Interviewer: An arginine juts from a strand of our target, the Actinomycetes [ribosomal protein bS18]-alanine N-acetyltransferase, at a site that also holds several glutamates.

The target sequence is: MRLRELMPADAPRCAELETELFAAESPWTKDMILAELARPHTFYFCVEDADGAVVGYAGIAMMGPAEHPEFEIHTIGTDPKYQRRGIGRMMMDNIIYIAKQKSAPIFLEVREGNAAAIAMYRAYGFQELGVRKNYYRPGVHAVTMKRDGE

The starting 94-residue minibinder is: MLFKKLKKLLKEIEKRLKGFPGFNGKEVLKMAFEDPELKEFFEKNPEALDKLYDLVEYIEYMGRKYVIGDYDGEEDMKKVRELFKEFYEKLKSN

Modelled complex:
């Protein structure tokens, strides 16, 4: 398993995984991922297996005023066939490492009711802070979670 | 017609802003890329796309500040109006 920068050629594969993993939410499309990669303050990366296949991907953005930057996780996903092999940990460790360089907090939104994902984020030190009502659509809410800066 | 579609996008952003802090920037960006005419416009006008992104990202950031109790309503809405004007000006210059 190798961690590397996400390239535009990876966008179709990542969009495929987005659809599979996040159909009930707001999956990123290929064109939206390409637009994300073109932004100056985004950091996208992936995990390859031994054959060079993308089996995990993540993207974050640096936001807020320059003197108090913060990071937002835009997406993080692992191929369902490669679960429980440390891929999610590899990606989350990298996100935390990047944020640590700025002593910055990390924020994310996760679907209210996605108890498994919320529990996973708690294990990495994220805390639930509140609800963004109707974030995905009427009646489908997001929970905002934060990991404090180090 | 492109002009009509751009006006519809602007109105949708305004409508969704009324639902703050529930504004989801991904849904706005999705609208910009789903329509072939809008997608082509933004591909040919990267400065307009950058301004759309700036606006959407700030509203997302503002929603987060609201949830954690750091929202400065008057100052934050002033910034949103400024970013909206900058986006609108890029649409008009094309």
């Amino acid at each position: 398993m190798r961690l590397r920068e996400l390239m535009p050629a990876d966008a179709p594969r990542c969009a495929e995984l987005e659809t599979e993993l996040f159909a009930a939410e707001s999956p990123w499309t290929k064109d939206m991922i390409l637009a994300e990669l073109a932004r100056p303050h985004t950091f996208y990366f992936c995990v390859e297996d031994a054959d060079g296949a993308v089996v995990g991907y993540a993207g974050i953005a640096m936001m807020g005023p320059a003197e108090h930057p913060e990071f937002e996780i835009h997406t993080i996903g692992t191929d369902p066939k490669y679960q429980r092999r440390g891929i999610g940990r590899m990606m989350m460790d990298n996100i935390i490492y990047i944020a640590k360089q700025k002593s910055a907090p990390i924020f994310l939104e996760v679907r209210e009711g996605n108890a498994a994902a919320i529990a996973m984020y708690r294990a990495y030190g994220f805390q639930e802070l509140g609800v963004r009502k109707n974030y995905y659509r009427p009646g489908v809410h997001a929970v905002t979670m934060k990991r404090d800066g180090e | 017609m492109l002009f009509k579609k751009l006006k519809k996008l602007l109105k949708e952003i305004e409508k969704r802003l009324k639902g703050f802090p529930g504004f989801n920037g991904k849904e706005v960006l999705k609208m910009a890329f789903e329509d072939p005419e809008l997608k082509e416009f933004f591909e040919k006008n990267p400065e307009a796309l950058d301004k759309l992104y700036d606006l959407v990202e700030y509203i997302e950031y503002m929603g987060r500040k609201y949830v954690i109790g750091d929202y400065d309503g008057e100052e934050d809405m002033k910034k949103v109006r400024e970013l909206f004007k900058e986006f609108y000006e890029k649409l008009k210059s094309n």

Designer: Every structure and binding effect here comes from computational prediction, with nothing measured.

Interviewer: R64A in the binder: good idea or bad idea?

Designer: Bad idea; predicted binding drops sharply. Arg64, on binder helix 4, forms salt bridges with target Glu70 and Glu72 and rests against Phe107. Alanine loses all of these, which suggests this acidic patch needs a positive partner. The starting design remains the incumbent.

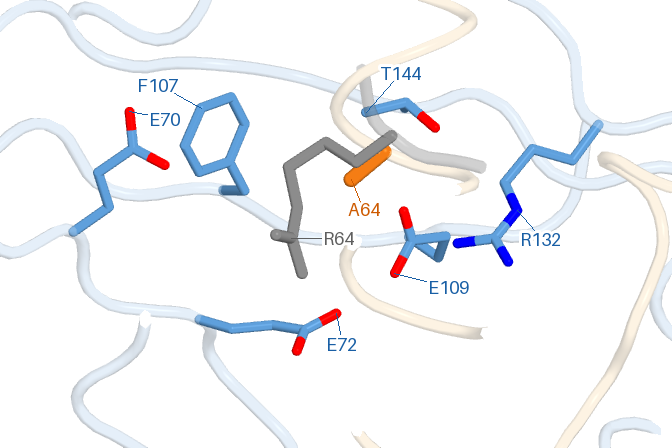
R64A, with the old side chain gray, the new one orange, and target residues including Glu70, Glu72 and Phe107 blue. Only one of the repeated predictions is pictured each time, with dashes for its possible hydrogen bonds; the text follows the consensus of the predictions, so the two can differ.

Interviewer: Is Y53D likely to strengthen binding?

Designer: No, it is predicted to weaken it. Tyr53, on helix 4, lies against target Ala35, Glu36 and Arg39 and hydrogen-bonds to Glu36. Aspartate gains a salt bridge to Arg39 but touches neither of the others, apparently a poor trade.

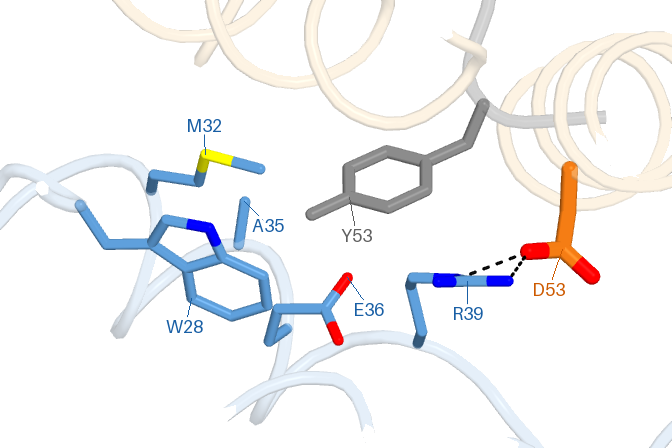
Y53D beside target Ala35, Glu36 and Arg39.

Interviewer: Is the design with F33L and V67D worse than the incumbent?

Designer: No, it is predicted to bind better, and both mutations carry forward. On helix 2, Leu33 keeps phenylalanine's contact with target Asp31 and exchanges Ala35 for Met32. On helix 4, Val67 merely touches target Gly130, Arg132 and Thr144, whereas Asp67 forms a salt bridge with Arg132, hydrogen-bonds to Thr144 and touches Leu129. That charge pairing plausibly helps, though this design cannot apportion the credit.

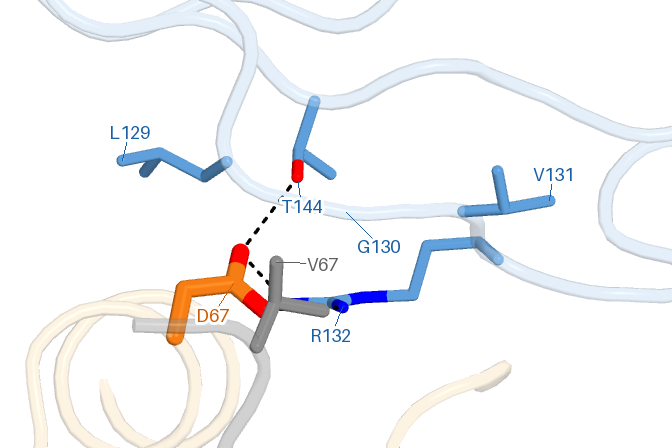
V67D beside target Leu129, Arg132 and Thr144.

Interviewer: Do K26Q and I68Q leave affinity intact?

Designer: Yes, modelled affinity is about the same, so the incumbent stays. On helix 2, Gln26 reproduces lysine's hydrogen bond to the target Ser26 backbone and its packing with Ser26, Trp28 and Met32. On helix 4, Gln68 keeps isoleucine's contact with target Phe107 and adds a hydrogen bond to Lys146.

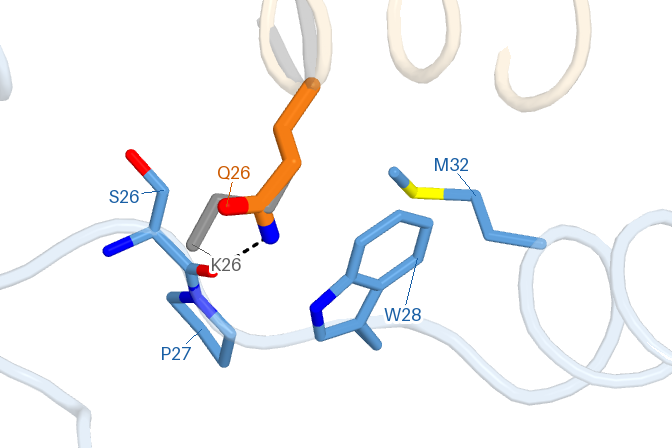
K26Q beside target Ser26, Trp28 and Met32.

Interviewer: I only have budget for designs that improve binding. Does K26D qualify?

Designer: It doesn't; computed binding falls steeply. Aspartate touches and hydrogen-bonds to target Trp28 but loses Ser26 and Met32, and binder Asn24 also loses its bond to target Ser26. A short, acidic side chain seems ill suited here.

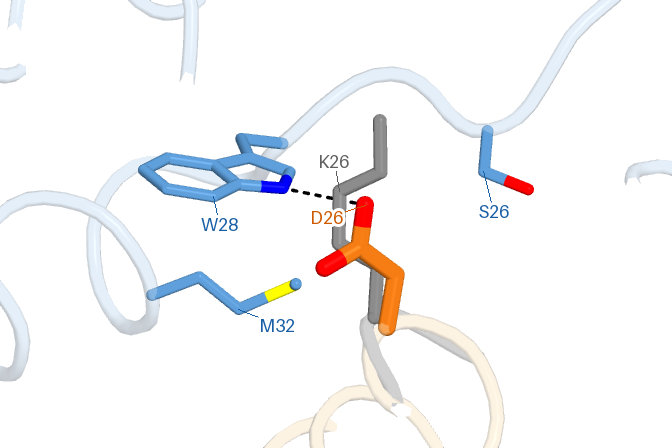
K26D beside target Ser26, Trp28 and Met32.

Interviewer: How would E57L with Y61H change the interaction?

Designer: The prediction is that they would weaken it. On helix 4, Leu57 still touches target Met63 and removes a like-charge approach to Glu36, but forfeits the Arg39 salt bridge. Binder His61 replaces tyrosine's packing against target Gly64 and Glu70 with a hydrogen bond to Glu70. Either mutation could be responsible.

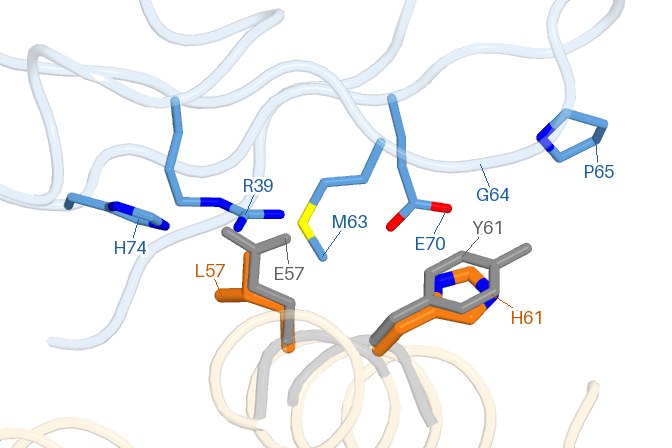
E57L and Y61H beside target Arg39, Met63, Gly64 and Glu70.

Interviewer: D67A: good idea or bad idea?

Designer: Bad idea; expected affinity is far lower. Alanine touches target Thr144 but loses the hydrogen bond to it and the Arg132 salt bridge. The backbone of binder Gly63 also lets go of that arginine. This single mutation supports a role for Asp67 itself.

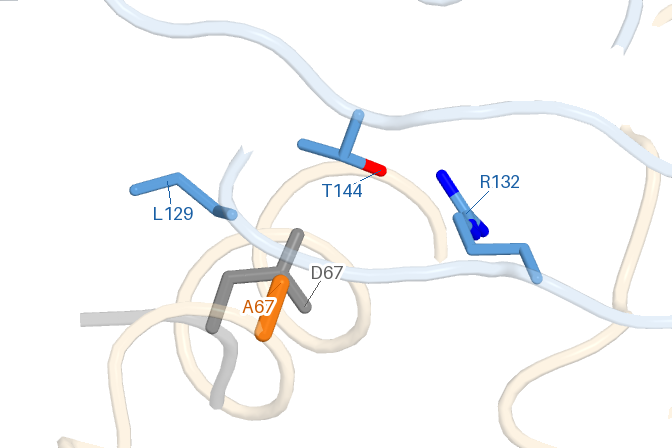
D67A beside target Leu129, Arg132 and Thr144.

Interviewer: Are K26E and E60A likely to strengthen binding?

Designer: No, they are predicted to weaken it greatly. Binder Glu26, like aspartate, bonds to target Trp28 while losing Ser26 and Met32. On helix 4, Ala60 removes an acid near target Glu72 and Glu109 and makes little contact. Since similarly sized glutamine seems tolerated at binder position 26, negative charge is a suspect, although E60A may contribute.

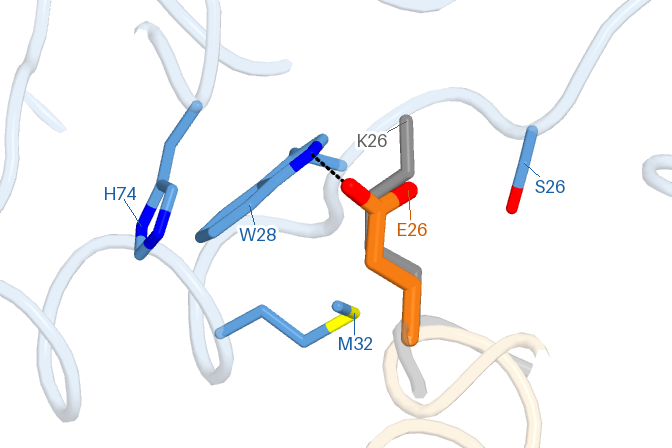
K26E beside target Ser26, Trp28 and Met32.

Interviewer: Is the design with F23I and I68V worse than the incumbent?

Designer: Yes, far worse in predicted binding. Binder loop position 23 only grazes target Tyr135 with either side chain, while binder Val68 keeps target Phe107 and adds Leu129. The contacts don't explain the drop.

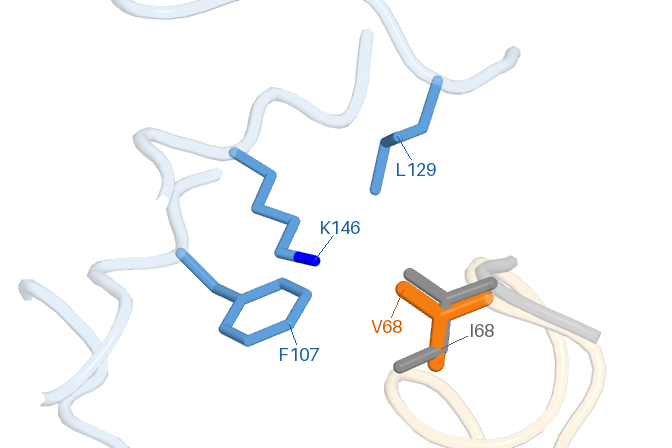
I68V beside target Phe107, Leu129 and Lys146.

Interviewer: Do L29I and D67V leave affinity intact?

Designer: No, computed affinity drops. On helix 2, Ile29 settles against target Met32, which leucine hardly reaches. Binder Val67 touches target Leu129, Gly130 and Thr144 but lacks aspartate's salt bridge and hydrogen bond. That loss is a plausible cause, though it isn't isolated.

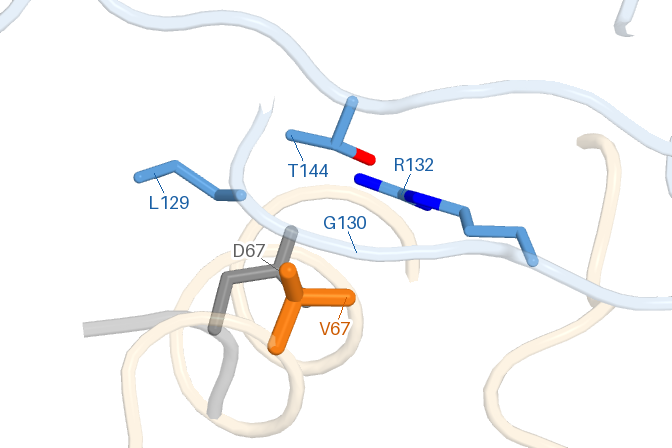
D67V beside target Leu129, Gly130, Arg132 and Thr144.

Interviewer: If I only pay for improvements, does G22S qualify?

Designer: It qualifies; predicted binding goes up, and this becomes the incumbent. Gly22, in a binder loop, scarcely meets the target. Serine leans on target Arg132 and hydrogen-bonds to the Lys133 backbone, probably anchoring the loop.

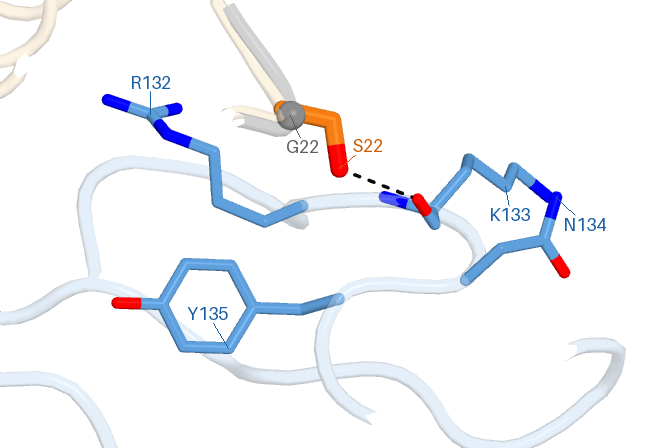
G22S beside target Arg132, Lys133 and Tyr135.

Interviewer: How would E60D with V80A change the interaction?

Designer: They would be expected to weaken it. Binder Glu60 sits near target Glu72, whereas aspartate forms a salt bridge with Arg132; meanwhile binder Ser22 loses its contact with that arginine. Position 80, on binder helix 5, has no consistent target contact either way. These contacts leave the cause unclear.

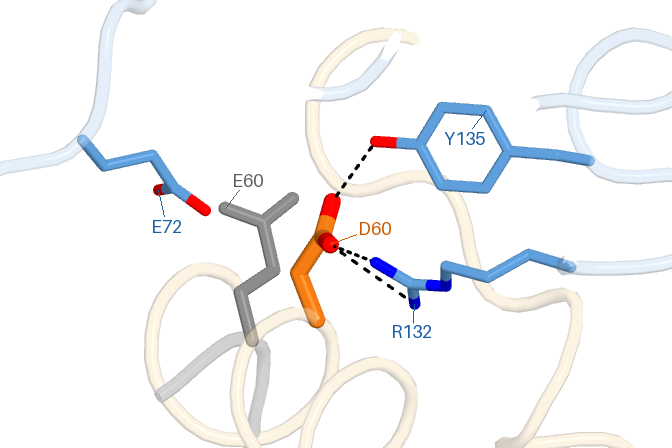
E60D beside target Glu72, Arg132 and Tyr135.

Interviewer: D54T with R64A: good idea or bad idea?

Designer: Bad idea; modelled binding falls a long way. On helix 4, Thr54 gives up the salt bridge to target Arg39. Binder Ala64 still touches target Phe107 but loses the bridges to Glu70 and Glu72, so both mutations remove charge pairs.

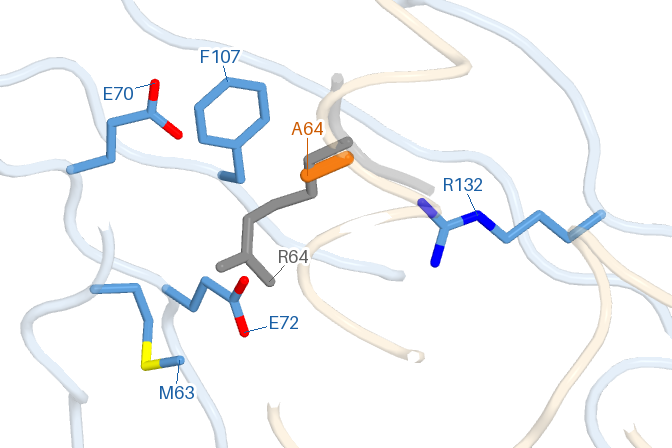
R64A beside target Glu70, Glu72 and Phe107.

Interviewer: Are E27N and R64L likely to strengthen binding?

Designer: No, predicted binding is much weaker. On helix 2, Asn27 loses glutamate's hydrogen bond to target Ser26. Binder Leu64 retains contact with target Phe107 but cannot pair with Glu70 or Glu72, suggesting that hydrophobic bulk is no substitute for charge.

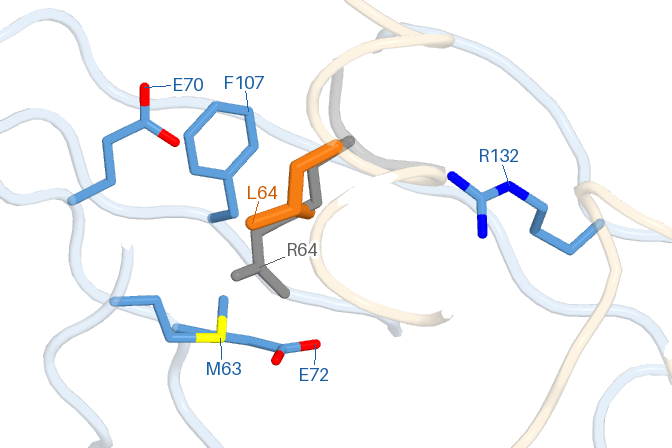
R64L beside target Glu70, Glu72 and Phe107.

Interviewer: Is the design with S22D and R64L worse than the incumbent?

Designer: Yes, its computed binding is far worse. Binder Asp22 preserves serine's contacts and adds packing against target Lys133. Binder Leu64 again loses both salt bridges, making it the likelier cause.

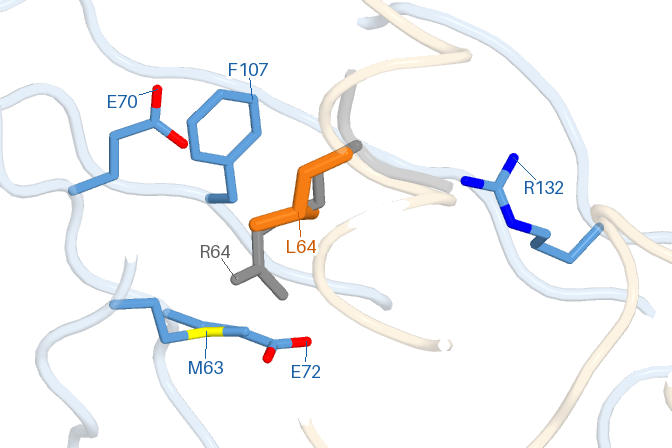
R64L beside target Met63, Glu70, Glu72 and Phe107.

Interviewer: Does D67K leave affinity intact?

Designer: No, predicted affinity plunges. Lysine hydrogen-bonds to the target Val131 backbone but abandons Leu129, Arg132 and Thr144. Binder Pro21, Ser22 and Gly63 each lose a contact with target Arg132 too, perhaps because the positive charges repel.

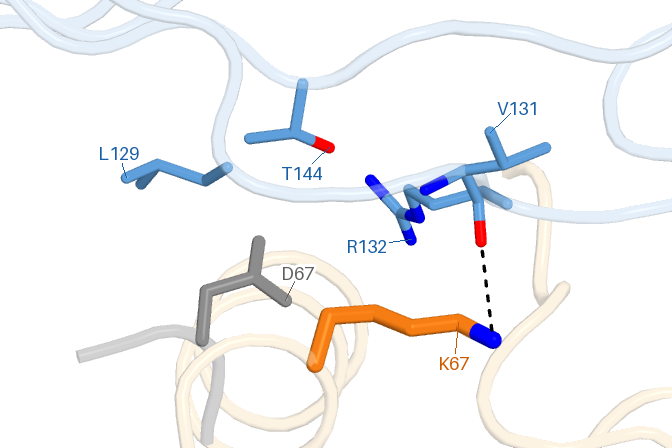
D67K beside target Leu129, Val131, Arg132 and Thr144.

Interviewer: Which design is best overall?

Designer: The one carrying G22S, F33L and V67D, which has a confidently modelled interface and is predicted to bind far better than the start.

Its sequence is: MLFKKLKKLLKEIEKRLKGFPSFNGKEVLKMALEDPELKEFFEKNPEALDKLYDLVEYIEYMGRKYDIGDYDGEEDMKKVRELFKEFYEKLKSN

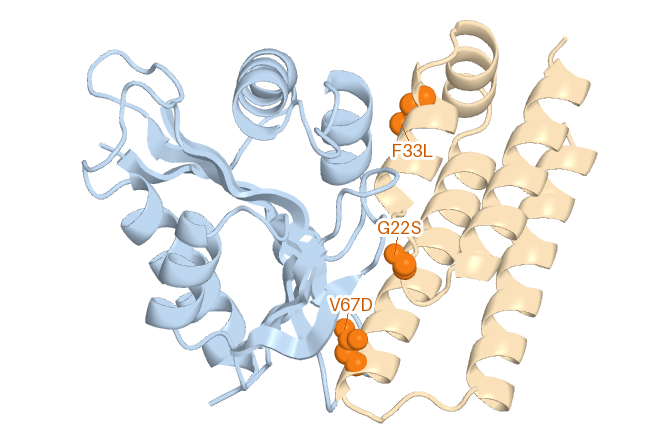
The final complex, with the target pale blue, the binder pale orange, and the side chains from G22S, F33L and V67D as orange spheres.

Interviewer: What does this target want from a binder?

Designer: The predictions favor complementary charges on binder helix 4: Arg64 facing target Glu70 and Glu72, and Asp67 facing target Arg132 and Thr144. They also favor a small hydrogen-bonding serine at binder position 22, tyrosine's broad ring at 53, and lysine, or perhaps glutamine, at 26. Leucine at 33 belongs to the best design, but its own contribution is unresolved.

They disfavor alanine or leucine at binder position 64, a nonpolar or positive side chain at 67, an acid at 26 and aspartate at 53. Keeping binder Asp54 and Glu57 paired with target Arg39 also looks prudent, though that evidence comes only from combined mutations.